# Substitutions in a minibinder against a UPF0033 domain protein

The starting design was a helical minibinder of 86 residues, modelled against the helices and adjoining loops of a UPF0033 domain-containing protein from Hyphomicrobiales. All structures and outcomes here are computational predictions, and none was checked by experiment.

Target sequence: MASDPDIVDARGQKCPLPVLRMEKRLEALAPGARLVVLATDPIAKVDIPLHCRQNGHAVTFAQEAGVLRFEIVKNAG

Starting design: STRQGRFYERLKRKLVRILKEEEGMSQREAERVASKTAFRVLKGIHEENGIPFSEEKVLSGDSDRVYRAIKNWFKENGVYDYEINQ

Modelled complex:
Amino acid sequence: MASDPDIVDARGQKCPLPVLRMEKRLEALAPGARLVVLATDPIAKVDIPLHCRQNGHAVTFAQEAGVLRFEIVKNAG
Amino acid sequence: STRQGRFYERLKRKLVRILKEEEGMSQREAERVASKTAFRVLKGIHEENGIPFSEEKVLSGDSDRVYRAIKNWFKENGVYDYEINQ
């Protein structure tokens, strides 16, 4: 039974709040789990991907209608 | 002080304010988070411009190339309402 990925909605929040919320949610997830983060602060285009790279998480993002949608896969540990 | 060091300190102070006001963090906790975030911003800007980044040396640097990259990044992204030249 497939379930929807967890979502962190950080739209309207200024950096570094999106990363902090992402970190807290990732701590509760199993290795390899998917997480979506929504953000509108352009700093997130640098902050989130770099944090993910530093911690070994896979990340991609797209921007539509002013919203950045990050798709993250927690590293396998 | 260097232009890169002054940018770092101004960014860090603004981030600390946000963390205390929005998350209720203590000063010490907010400073730790803000410092990590400010370094990530500097690192990302360096990477976008093909400039080598050294966490140990970035705050002592005073490079026109780095300074222009920072100004251009903020101008192009329009995110923060503060003066880099202060």

Binder helix 1 laid L15, I18, L19, E22 and E23 along target residues K14 to L17. On helix 2, V33 and T37 met target L20 and P16, K43 lay against target L50, and R40 and E47 formed salt bridges with target D47 and R53. Binder W73, N77 and V79 covered a patch formed by target P42, I43, K45 and V46. Each variant was made from, and compared with, the best design so far, called the reference.

1. K43R/E48L ranked better than the starting design and became the reference. Binder R43 rested against target L50 as the lysine had, and position 48 only grazed target V46 before and after. Removing a charge near that nonpolar residue may have helped, but the two substitutions were not tested separately.

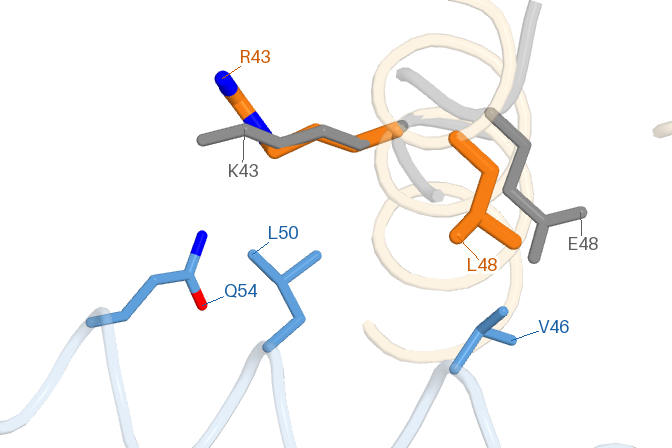
K43R/E48L beside target V46, L50 and Q54, with old side chains in gray, new ones in orange and target residues in blue. Here and below, any dashes link polar atoms that lie close in one sampled model; only those that persist from model to model count as bonds in the text.

2. L48I was inferior by the score, so L48 stayed. Both side chains made only marginal contact with target V46, but binder N77 no longer rested on target P42. Isoleucine branches close to the backbone and may have suited helix 2 less well.

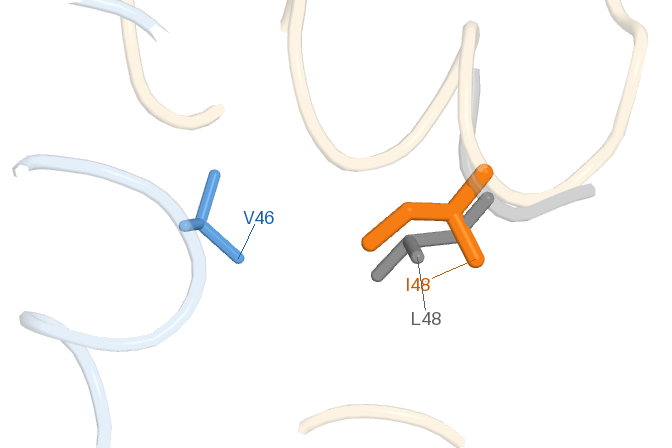
L48I with target V46.

3. R40A/F74V ranked far worse and was dropped. In the reference, binder R40 paired with target D47 and lay across L50 and H51, while binder F74 touched target I43. The variant could not be placed reliably on the target. Losing the salt bridge, the bulk of either side chain, or both could have been responsible.

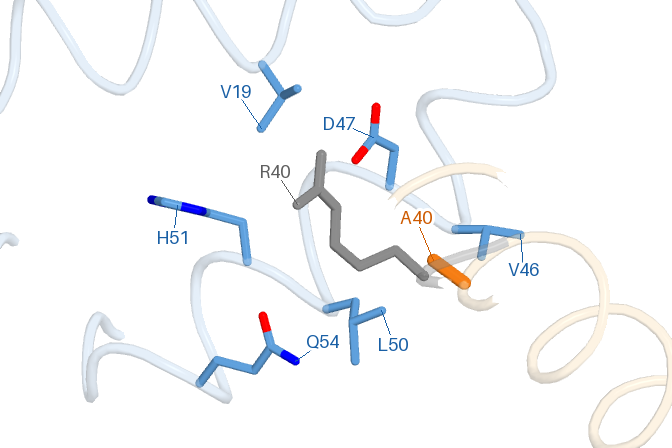
R40A among target V19, V46, D47, L50, H51 and Q54.

4. With L11R, the design was far inferior by the score, and leucine was retained. Binder L11 had no persistent target contact, and arginine merely brushed target I43, so the contacts explained little. The charge may have disturbed the binder's own nonpolar packing around helix 1.

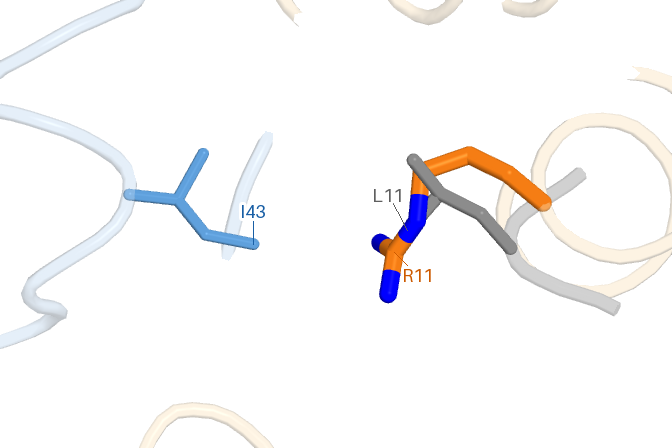
L11R with target I43.

5. V79F ranked far below the reference and was discarded. Valine on binder helix 5 had fitted against target P42 and I43, whereas phenylalanine left the binding arrangement uncertain. A large, rigid ring was probably too much for that space.

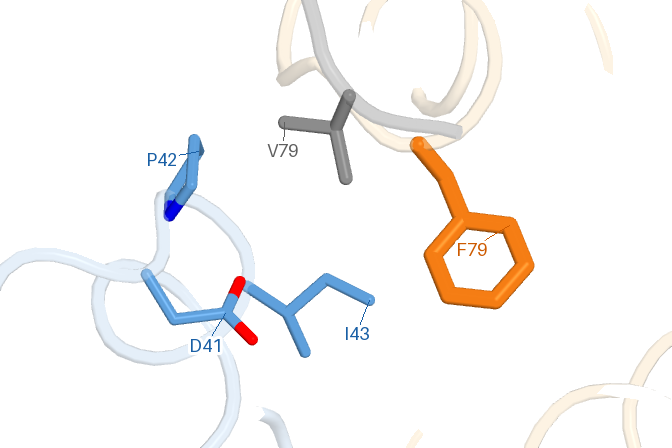
V79F near target D41, P42 and I43.

6. E47G ranked far worse, leaving the reference unchanged. Binder E47 had formed a salt bridge with target R53, and the glycine variant had no dependable placement. Glycine both removes the side chain and favors helices poorly, so a less stable helix 2 may have mattered more than the lost charge pair.

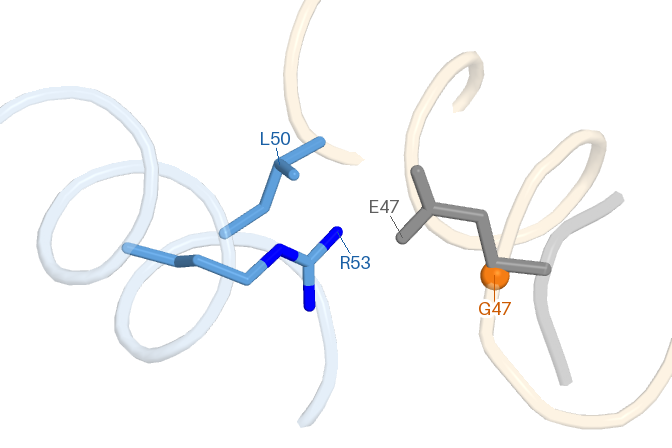
E47G laid onto the reference's pose, with target L50 and R53.

7. The pair W73F/Y80E was far inferior by the score and was not kept. Binder W73 had spanned target P42, I43 and V46, with binder Y80 also against I43. No trustworthy complex emerged for the variant. A smaller ring and a new charge plausibly covered this nonpolar patch poorly, though their separate effects were unknown.

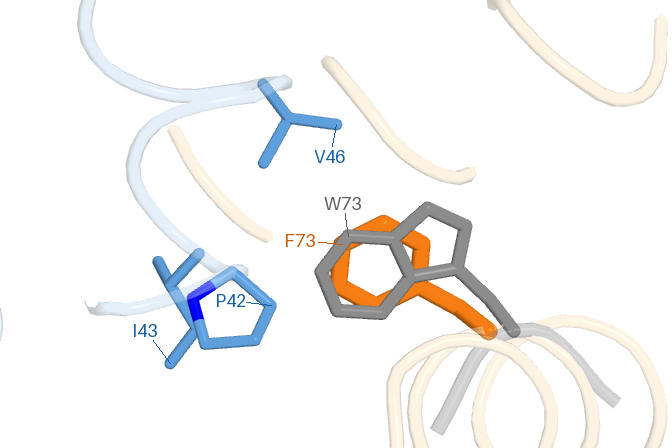
W73F beside target P42, I43 and V46.

8. L15I/L19R ranked far worse and was set aside. The two helix 1 leucines had contacted target C15 and P16, respectively, and without them the binder's position was unresolved. Arginine may have been a poor partner for the proline ring, but the altered branching at position 15 could also have contributed.

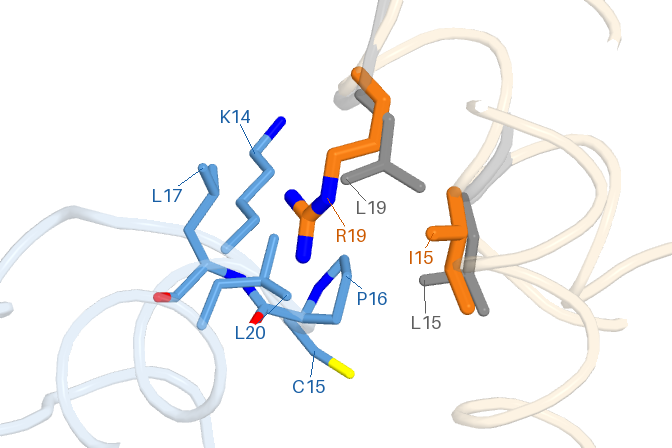
L15I/L19R laid onto the reference's pose, with target K14, C15, P16, L17 and L20.

9. Q4L left the ranking about the same, and Q4 stayed. Neither residue held a steady contact with the target. Elsewhere, binder V41 reached target I43, binder K14 came near the like-charged target K14, and binder W73 and F74 lost contact with target P42 and I43, respectively. These shifts had no clear net effect.

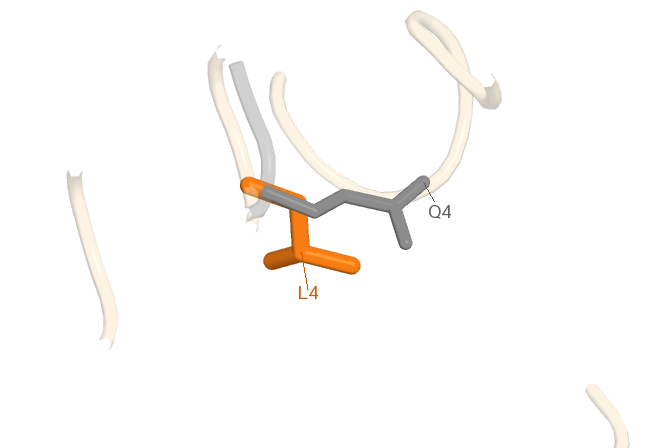
Q4L, with no target residue close enough to be drawn.

10. G44A was superior by the score and was carried forward. Glycine had only skimmed target V46 and L50, whereas the alanine methyl group sat against V46. Binder T37 gained packing and a hydrogen bond with target D47, and binder V33 reached target P16, although binder L15, W73 and F74 gave up some contact. Alanine likely filled a small gap and steadied helix 2.

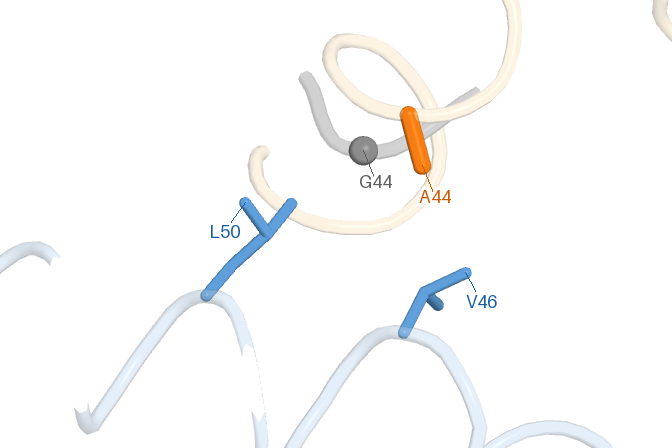
G44A with target V46 and L50.

11. E83Y ranked far better, giving a new reference. Glutamate on binder helix 5 had made no lasting target contact. Tyrosine lay against target C15, D41 and I43 and formed hydrogen bonds to D41 and the C15 backbone. Binder V41 also gained contact with target I43 and D47, while contacts around target K14 to P16 rearranged. The site appeared to suit a ring with a polar tip better than a negative charge near D41.

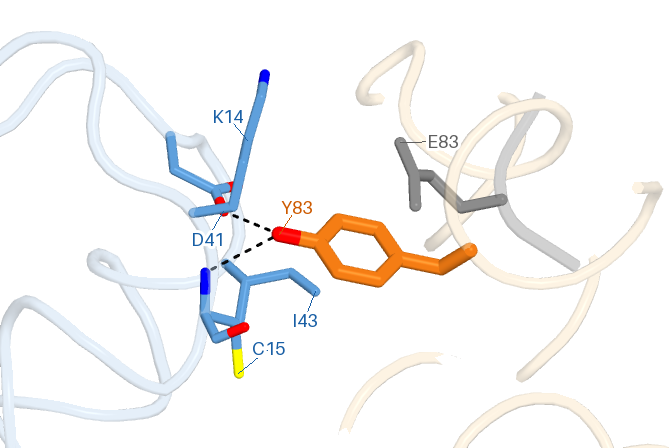
E83Y among target K14, C15, D41 and I43.

12. A44I/E47Y was far inferior by the score and was rejected. Binder I44 still touched target V46 but lost the L50 contact that alanine made in the reference. Binder Y47 found no steady partner in place of the salt bridge to target R53, and binder V41 parted from target D47. Isoleucine may have crowded the helix against the target, but neither substitution was isolated.

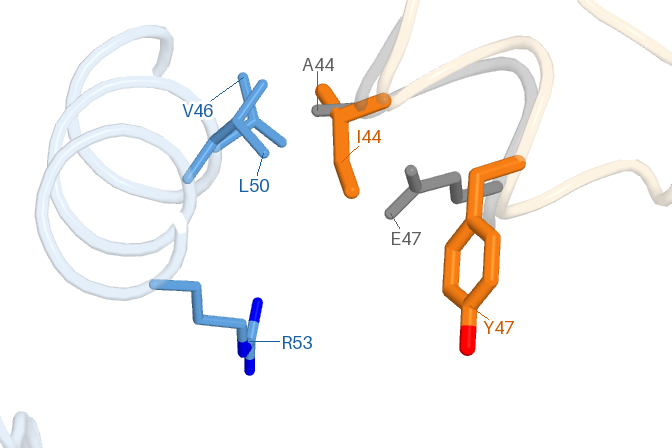
A44I/E47Y near target V46, L50 and R53.

13. L15W/V79M ranked worse, so neither substitution was kept. Binder W15 extended leucine's contact with target C15 to P16 and I43 and hydrogen-bonded to the C15 backbone, while binder Y83 lost its bond to that backbone. Binder M79 reached target I43 as well as P42. Binder E23 and M25 also met target L20, with the glutamate pairing with target K24. The added contacts brought no net benefit, possibly because the larger side chains disturbed Y83 and binder V41, which lost target I43 and D47.

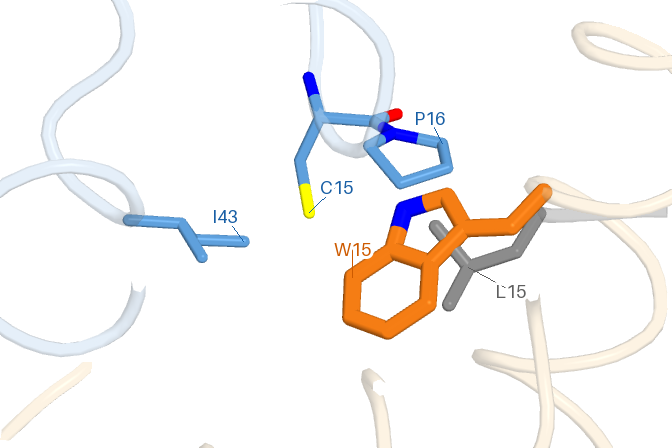
L15W beside target C15, P16 and I43.

14. With L19F/Y82W, the design ranked far worse, and the reference stood. Binder L19 had rested on target P16 and binder Y82 on target K14, but the variant could not be docked with confidence. One or both larger side chains may have been too bulky for this target loop.

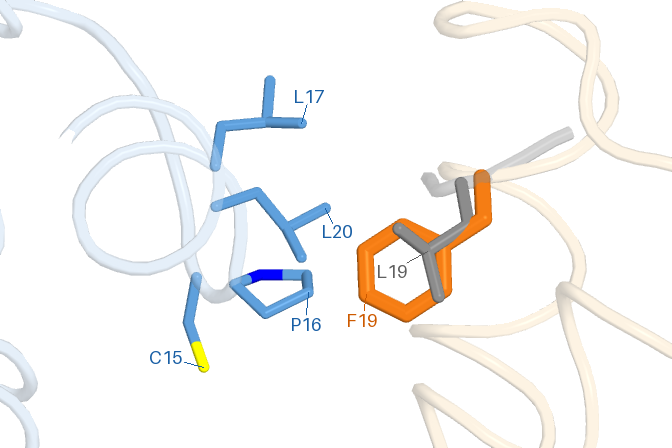
L19F laid onto the reference's pose, with target C15, P16, L17 and L20.

15. E47L came out roughly level with the reference, which kept E47. The salt bridge to target R53 gave way to a glancing contact with target L50. The charge pair therefore seemed dispensable. Leucine and glutamate both favor helices, which fitted the idea that E47G had suffered from backbone flexibility.

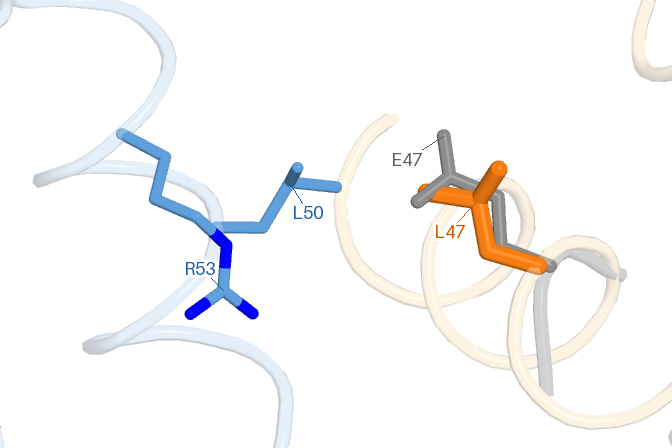
E47L with target L50 and R53.

16. V33E/N72E made little difference to the ranking and was not adopted. Binder E33 kept valine's contact with target L20, presumably through its nonpolar stem, but approached the like-charged target E23. Binder position 72 had no consistent target contact with either side chain.

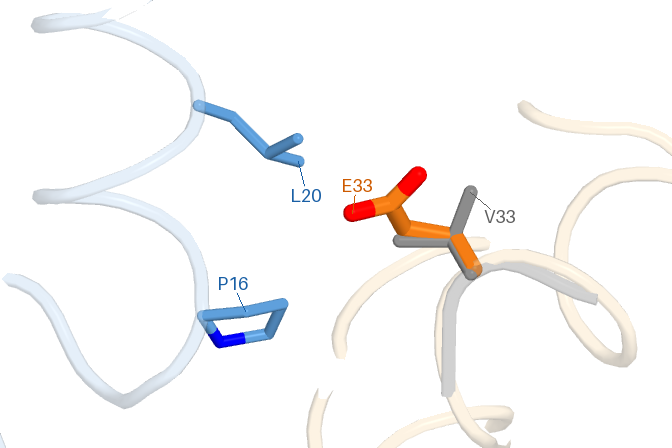
V33E near target P16 and L20.

The best design overall was variant 11, which carried K43R/G44A/E48L/E83Y. It ranked far better than the starting design, and its interface was predicted with confidence.

Final design: STRQGRFYERLKRKLVRILKEEEGMSQREAERVASKTAFRVLRAIHELNGIPFSEEKVLSGDSDRVYRAIKNWFKENGVYDYYINQ

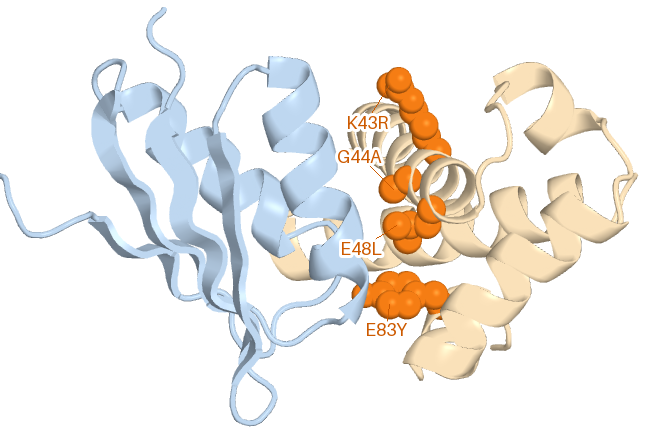
The whole final complex, with the target in pale blue, the binder in pale orange and side chains that differ from the start as orange spheres.

The predictions favored closely fitted nonpolar cover for target P42, I43 and V46, supplied by binder V41, W73, F74 and a compact V79. The clearest single gains came from tyrosine at binder position 83, linking target C15 and D41 through hydrogen bonds, and alanine at 44, facing target V46 and L50. The favored design also kept leucines at 15 and 19 and tyrosine at 82 along the target's K14 to P16 loop, with R40 against target D47 and R43 against target L50. These residues, like W73 and F74, were only changed in pairs.

Binder position 47 accepted either glutamate or leucine, and 48 did better with leucine than isoleucine. The predictions disfavored glycine at 47, arginine at 11 and phenylalanine at 79, as well as the paired substitutions that enlarged residues at 15, 19, 44 or 82. Side chains sized to their sites generally ranked above bulkier ones, even when the extra bulk added contacts.